The target is methylated-DNA--protein-cysteine methyltransferase from an unclassified Veillonella.

Target sequence: MSIIYTTYESPLGTLTLYATASALVGLTFPTQSVNFQEPVVIDKTISSPILQQTIQWLDQYFVGQVPTMMIPLAPQGTTFQQKVWSQLQHIPYGTSLTYGELSQRVFNSPIPKGAQAIGSAVGANPISLIIPCHRVLGKGKALTGYTGGLSIKRALLSIENISFVDK

Starting nanobody (VHH), numbered sequentially along the chain: QVQLVETGGGLVQPGGSLRLSCTASGFNFKWYKMNWVRQAPGKGLEWLSGIWGMIDATYYADSVKGRFTISRDNAKNTLYLQMNSLQPDDTAVYFCARFRIGYDPDDFDYWGQGTQVTVSS

In silico complex, binder last:
């Protein structure tokens, strides 16, 4: 089964969207890359329903609306990574969690655990934006690391009116 | 309605400087990459420079790198082009152009009327 892709011109740079016949598997900013075992082929005519839905989602997001499309997602990763990414998907538009709060949800624990493993999994998110890793902040809402770069994270937080502390 | 209005063109001697302005209205200016494009007499359009509104990035064509500086003031909805070391080959109509958001094969969806720059002794 091949992976098809197209690009989307956003206020934050050219995005690359990757899909199978049934699900979105990648969304990257220009500073990110993903590696797939499957062959990757350009969708010149945007024939994929998944890519069409993703484009519509992005069109809503980049006019300041909360997107309404439900896009099937199939991010490739370890079982732990997929747990983390599933919890990220529950962070509502315009809200944030700390890494500690995310850890508590992932481990179903009243105490934060595995800070390095949580941070690593958040940074490995292959479907940026739609799996909203930008909504995770450091203690005290501190702006910290983002695989796409801090300038992109600042912009996403600003679009969603999420407050943060910038060092 | 989207409007882009260029000002600041004129006649300048070789080696001189000009600063172009483009005032934008009718859209959320900071969401759009903005660009300068020129057209010399009898020639096609030449992209010169672009600046992102929401990230800190600027780009220049090789022909103007080091001589021209693009900037923007999002609070004033204004795009600028500082042009130094002007030469007769820089004589052209200079356009402000808005880069599209989304999936579309066309790069620029709105253009200003242009402002004439003439570099001559």
């Amino acid at each position: 089964m091949s992976i098809i892709y197209t690009t989307y011109e956003s206020p934050l740079g050219t995005l690359t969207l990757y899909a199978t016949a049934s699900a979105l598997v990648g969304l990257t900013f220009p500073t990110q890359s993903v590696n797939f075992q499957e062959p990757v082929v350009i969708d010149k005519t945007i024939s994929s329903p998944i890519l069409q839905q993703t484009i519509q989602w992005l069109d809503q997001y980049f006019v300041g609306q909360v997107p309404t499309m439900m896009i099937p997602l199939a991010p490739q990763g370890t079982t732990f990574q997929q747990k983390v990414w599933s919890q990220l998907q529950h962070i509502p538009y315009g809200t944030s969690l700390t890494y500690g709060e995310l850890s508590q949800r992932v481990f179903n624990s009243p105490i934060p655990k595995g800070a390095q493993a949580i941070g690593s999994a958040v940074g490995a998110n292959p479907i940026s934006l739609i799996i909203p890793c930008h909504r995770v902040l450091g203690k005290g809402k501190a702006l910290t690391g983002y695989t796409g770069g801090l300038s992109i994270k600042r912009a996403l937080l600003s679009i969603e009116n999420i407050s943060f502390v910038d060092k | 309605q989207v409007q882009l209005v260029e000002t600041g063109g004129g006649l300048v001697q070789p080696g001189g400087s000009l600063r172009l302005s483009c005032t934008a209205s009718g859209f959320n200016f900071k969401w759009y990459k903005m660009n300068w494009v020129r057209q010399a007499p009898g020639k096609g359009l030449e992209w010169l420079s672009g600046i992102w509104g929401m990230i800190d990035a600027t780009y220049y064509a090789d022909s103007v790198k080091g001589r021209f500086t693009i900037s923007r003031d999002n609070a004033k909805n204004t795009l600028y082009l500082q042009m130094n070391s002007l030469q007769p080959d820089d004589t052209a109509v200079y356009f402000c152009a808005r880069f599209r958001i989304g999936y579309d094969p066309d790069d620029f969806d709105y253009w200003g009327q242009g402002t004439q720059v003439t570099v001559s002794s």

All structures and outcomes here are predicted, and none rests on a binding measurement.

The first variant mutates Asp56 to Tyr in the binder's CDR2 and underperforms the starting design in silico. Asp56 has no stable contact with the target, and the variant cannot be placed reliably, so contacts do not explain the loss. The starting design remains the baseline, the best design so far and the parent of the next variant.

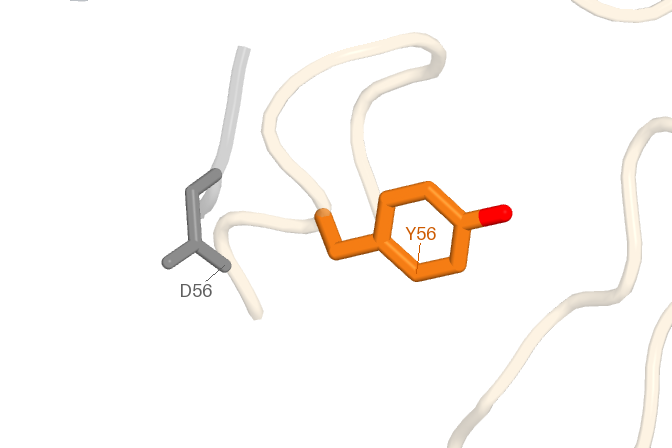
Asp56 to Tyr overlaid on the baseline pose, with the old side chain gray and the new one orange; target residues, otherwise blue, are too distant to appear. The close-ups each come from a single predicted structure, whose polar contacts are dashed; some don't hold up in repeat predictions, and the text doesn't count them.

Combining Ile55 to Asn in CDR2 with Gly102 to Ile in CDR3 is predicted to be harmful. In the baseline, binder Ile55 rests against target Leu12 and Ile152, while Gly102 forms a backbone-to-backbone hydrogen bond with target Glu9. The variant has no dependable pose. A polar group in a hydrophobic patch or added bulk beside the hydrogen bond could each be responsible.

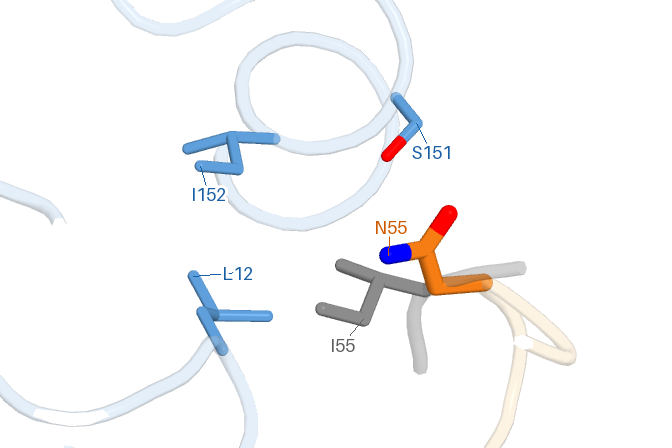
Ile55 to Asn overlaid on the baseline pose, with target Leu12, Ser151 and Ile152.

Ile101 to Leu, in CDR3, also underperforms in silico. The isoleucine lies against target Tyr8 and Pro11, whereas the leucine variant's placement is uncertain. The two side chains are similar in size and hydrophobicity, which suggests that shape matters here.

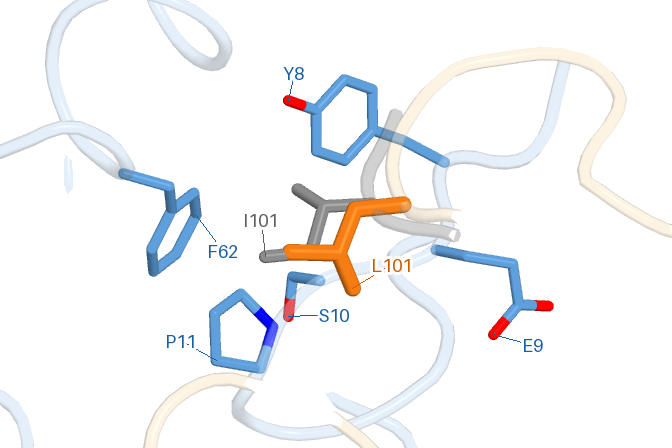
Ile101 to Leu, with target Tyr8, Glu9, Ser10, Pro11 and Phe62.

Mutating Gly102 to Gln is predicted to be harmful. No trustworthy pose emerges to show whether the hydrogen bond to target Glu9 survives. Glycine, having no side chain, may be what lets the two backbones approach closely.

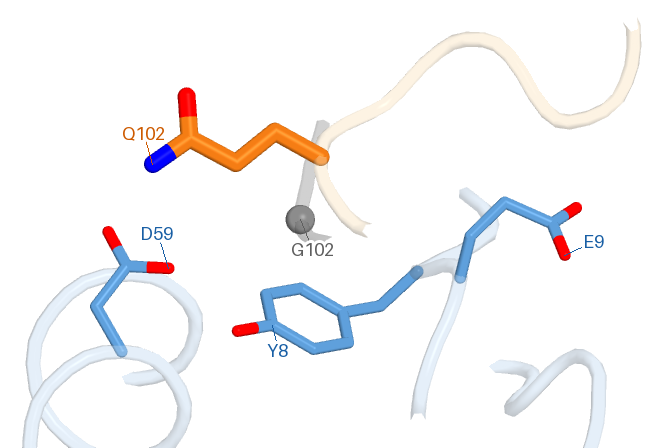
Gly102 to Gln overlaid on the baseline pose, with target Tyr8, Glu9 and Asp59.

The Gly102 to Trp variant likewise underperforms in silico, and its position on the target is unresolved. Since both a polar and an aromatic replacement fare worse, the backbone pairing with target Glu9 probably depends on glycine's small size or conformational freedom.

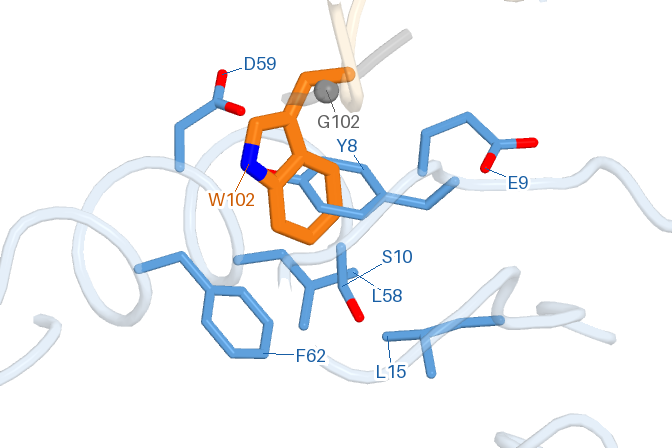
Gly102 to Trp overlaid on the baseline pose, with target residues including Tyr8, Glu9, Leu58 and Phe62.

Phe99 to Thr, in CDR3, outperforms the baseline in silico by a wide margin. Both residues contact target Glu9, but a small polar side chain plausibly suits that charged neighbor better than a bulky ring. Elsewhere, binder Trp52 gains a hydrogen bond to the backbone of target Ser10, and binder Pro105 now meets Glu9, while binder Met54 loses touch with target Ala155 and Ile159. This variant becomes the baseline.

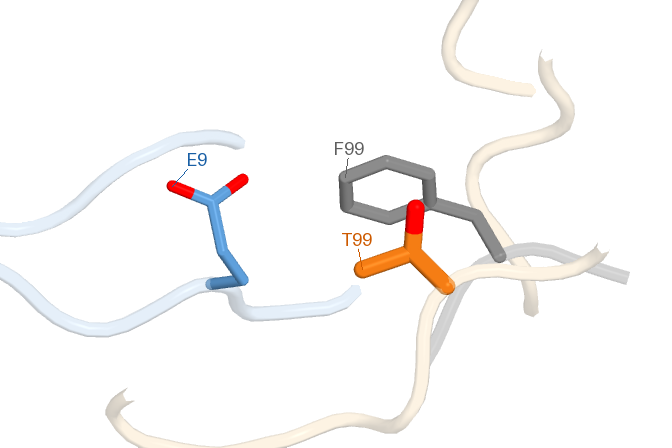
Phe99 to Thr, with target Glu9.

In CDR1, Trp31 to Asn is predicted to be very harmful. The tryptophan covers a hydrophobic patch formed by target Pro11, Phe62 and Ile159, and the variant yields no reliable complex. A short polar amide is probably a poor substitute for the broad indole ring.

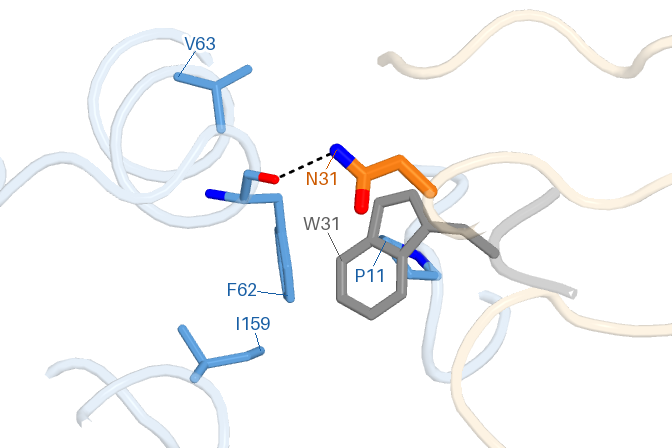
Trp31 to Asn, with target Pro11, Phe62, Val63 and Ile159.

A variant carrying Trp52 to Ile in CDR2 underperforms severely in silico. Trp52 hydrogen-bonds to the backbone of target Ser10 and lies over target Gly13. Isoleucine offers neither a side-chain donor nor a flat ring, which may be why the variant has no well-defined pose.

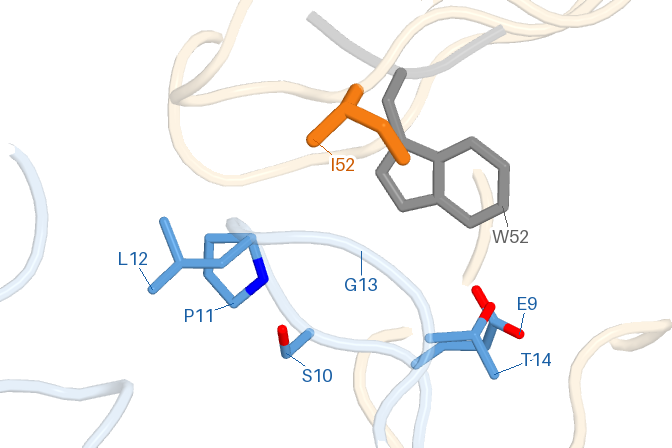
Trp52 to Ile, with target residues Glu9 through Thr14.

Trp31 to Val is also predicted to be strongly harmful. The indole's contacts with target Pro11, Phe62 and Ile159 give way to an uncertain placement. Valine is nonpolar but small, so hydrophobicity alone seems insufficient without the reach to span this patch.

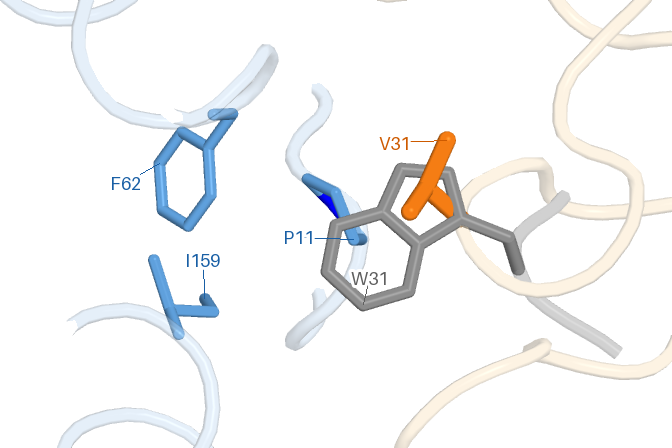
Trp31 to Val, with target Pro11, Phe62 and Ile159.

Together, Trp52 to Tyr and the CDR3 mutation Pro105 to Ser are predicted to be helpful. Tyr52 trades the hydrogen bond to target Ser10 for one to Glu9, and touches target Glu9 and Pro11 as well as Gly13. Ser105 contacts Glu9, as the proline did. Binder Met54 and Ile55 regain contact with target Ile159 and Ile152, respectively, while binder Lys33 loses its salt bridge to Glu9. Neither mutation can be credited alone, and both pass into the baseline.

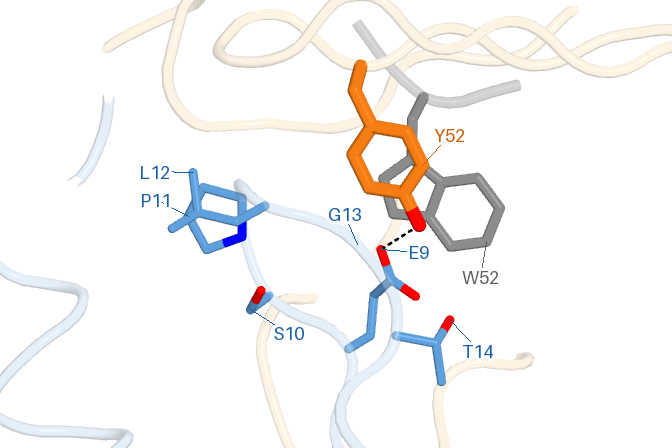
Trp52 to Tyr, with target residues Glu9 through Thr14.

Pairing Trp31 to Tyr with Gly102 to Leu gives a variant that greatly underperforms in silico. In the baseline, Trp31 lies against target Pro11, Phe62, Val63 and Ile159, and Gly102 pairs with the backbone of target Glu9. The variant cannot be positioned with confidence. Earlier replacements at each site were unfavorable, so either or both may contribute.

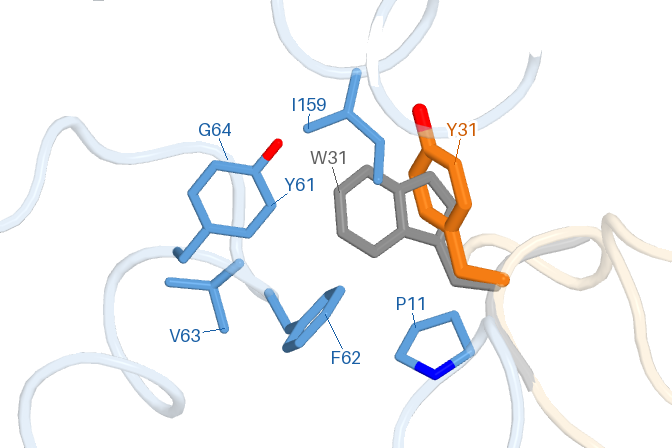
Trp31 to Tyr overlaid on the baseline pose, with target residues including Pro11, Phe62, Val63 and Ile159.

Tyr52 to Phe is predicted to be harmful. The ring still meets target Pro11 and Gly13, but removing the hydroxyl costs the hydrogen bond and packing with target Glu9. Binder Trp31 also gains a contact with target Gly64, and binder Met54 loses one with target Leu12. The comparison suggests that the hydroxyl is a useful partner for the glutamate.

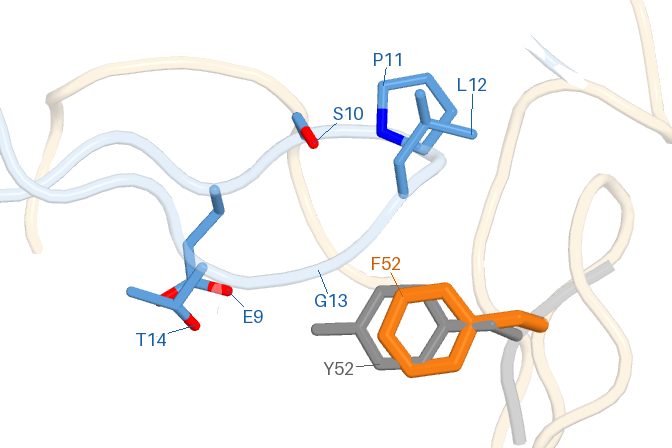
Tyr52 to Phe, with target residues Glu9 through Thr14.

Changing binder Ile55 to Met produces a variant that underperforms in silico. Isoleucine contacts target Leu12, Ser151 and Ile152, whereas methionine keeps only Leu12. Binder Met54 loses its own contact with Leu12, although binder Asp104 gains a backbone hydrogen bond with target Thr7. The more flexible side chain appears to fit less well between the target's loop and helix.

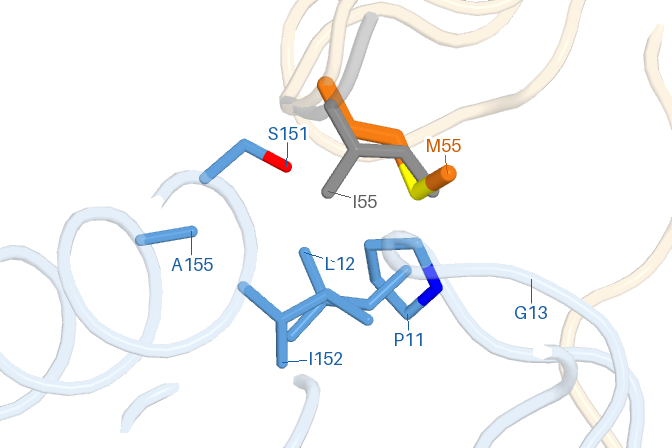
Ile55 to Met, with target residues including Leu12, Ser151 and Ile152.

Ile55 to Leu is predicted to be harmful as well. Leucine retains the contacts with target Leu12, Ser151 and Ile152, so these do not account for the difference. A preference for isoleucine's more rigid, beta-branched shape would fit all the replacements tried here.

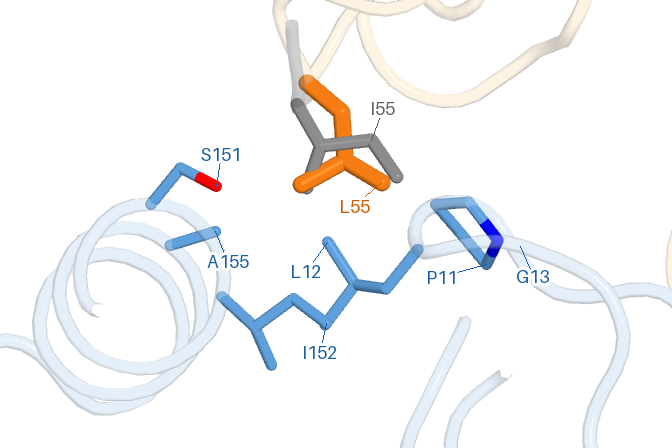
Ile55 to Leu, with target residues including Leu12, Ser151 and Ile152.

With Ile101 to Tyr, the design outperforms the baseline in silico. The tyrosine keeps the contact with target Pro11, gives up target Tyr8 and adds target Glu9 and Ser10. Its polar-tipped ring may suit this partly polar stretch. The gain comes although binder Tyr52 no longer packs against Glu9 and binder Met54 loses target Leu12 and Ile159. Tyr101 joins the baseline.

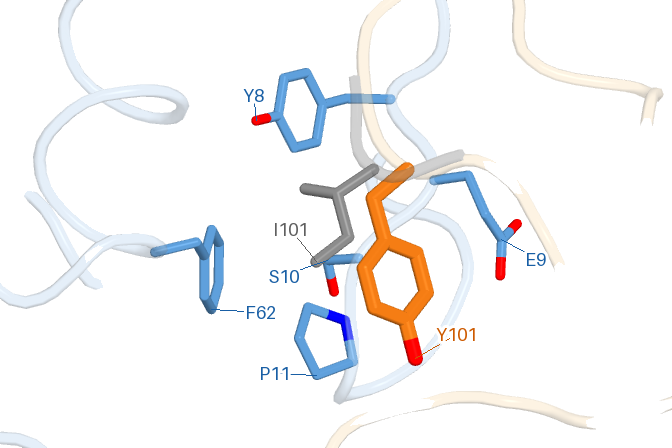
Ile101 to Tyr, with target Tyr8, Glu9, Ser10, Pro11 and Phe62.

Asp104 to Tyr, in CDR3, is predicted to be harmless, with no clear benefit. The aspartate only grazes target Thr7, while the tyrosine forms a backbone-to-backbone hydrogen bond with it. That bond does not involve the ring, and it also appeared earlier with aspartate in place. The mutation is not retained.

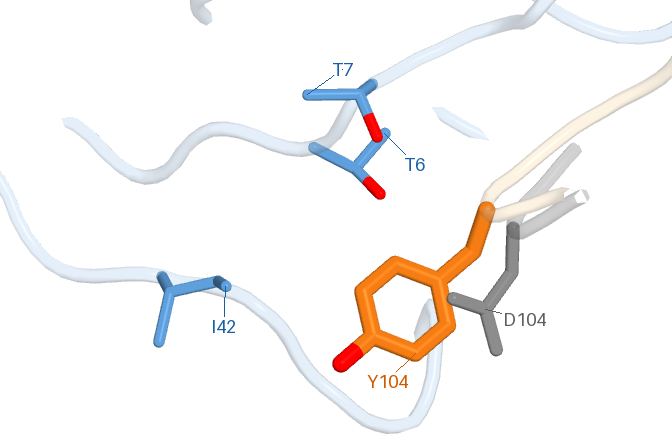
Asp104 to Tyr, with target Thr6, Thr7 and Ile42.

The Tyr101 to Phe variant underperforms in silico. Both rings lie along target Glu9, Ser10 and Pro11, so the contacts leave the loss unexplained. The hydroxyl may be favorable in these polar surroundings, although no specific hydrogen bond is assigned to it.

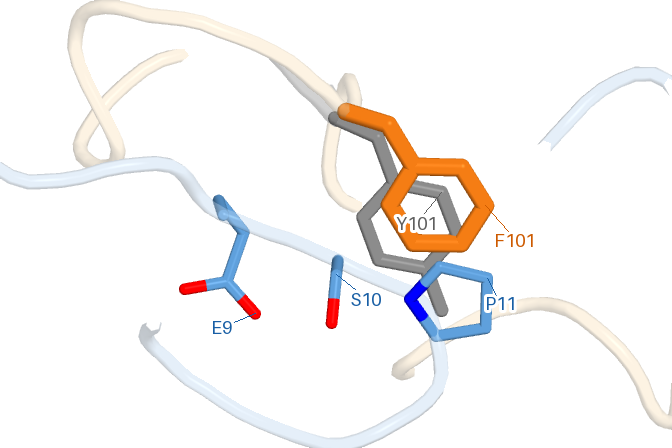
Tyr101 to Phe, with target Glu9, Ser10 and Pro11.

Asp56 to Asn performs about as well as the baseline in silico. The aspartate makes marginal contact with target Ser151, and the asparagine has no persistent partner. The negative charge seems to matter little at this peripheral site, and the baseline keeps Asp56.

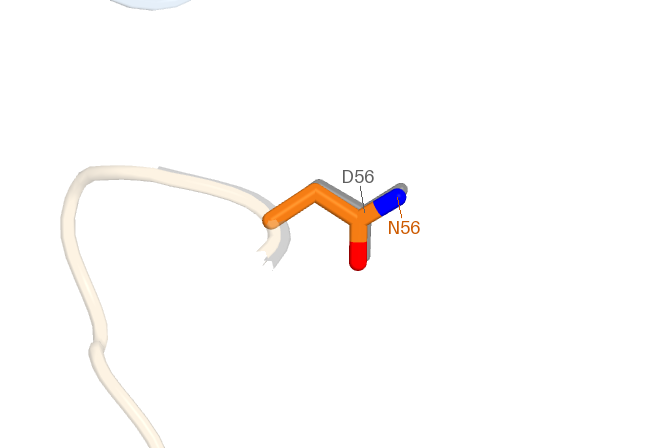
Asp56 to Asn, with no target residue near enough to be drawn.

The best design overall carries Trp52 to Tyr, Phe99 to Thr, Ile101 to Tyr and Pro105 to Ser. It far outperforms the starting design in silico, and its interface is predicted with confidence.

Final sequence: QVQLVETGGGLVQPGGSLRLSCTASGFNFKWYKMNWVRQAPGKGLEWLSGIYGMIDATYYADSVKGRFTISRDNAKNTLYLQMNSLQPDDTAVYFCARTRYGYDSDDFDYWGQGTQVTVSS

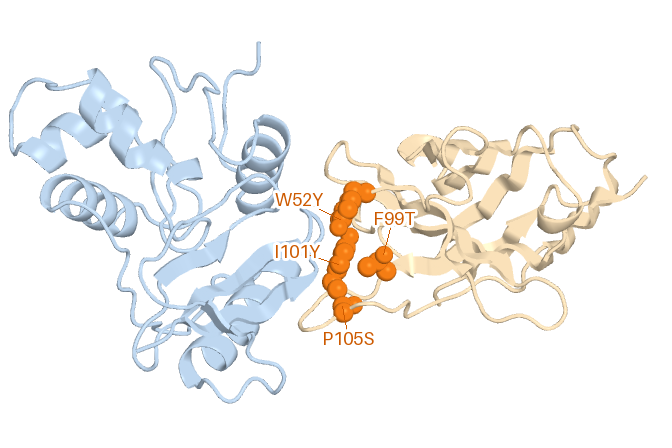
The final complex, with the target pale blue, the binder pale orange and the side chains that differ from the start shown as orange spheres.

The predictions favor a binder that gathers around the target segment from Glu9 to Gly13. Target Glu9 is the focus, with a small polar threonine beside it at binder position 99, a hydrogen-bonding tyrosine at 52, another tyrosine at 101 extending to target Pro11, and a glycine at 102 pairing with its backbone. Hydrophobic contacts flank this center. Binder Trp31 spans target Pro11, Phe62 and Ile159, and binder Ile55 bridges target Leu12 and Ile152. Binder Met54 touches target Pro11, and binder Tyr103 meets the target's Ile46 and Ile55, though neither was varied. Binder Ser105 was never tested on its own.

The predictions disfavor small side chains at binder position 31, phenylalanine at 99, loss of the tyrosine hydroxyl at 52 or 101, and replacement of Gly102. Even conservative swaps, such as leucine for isoleucine at 55 or 101, are unfavorable. The periphery is more tolerant, accepting tyrosine at 104 and asparagine at 56, although tyrosine at 56 is predicted to harm the starting design.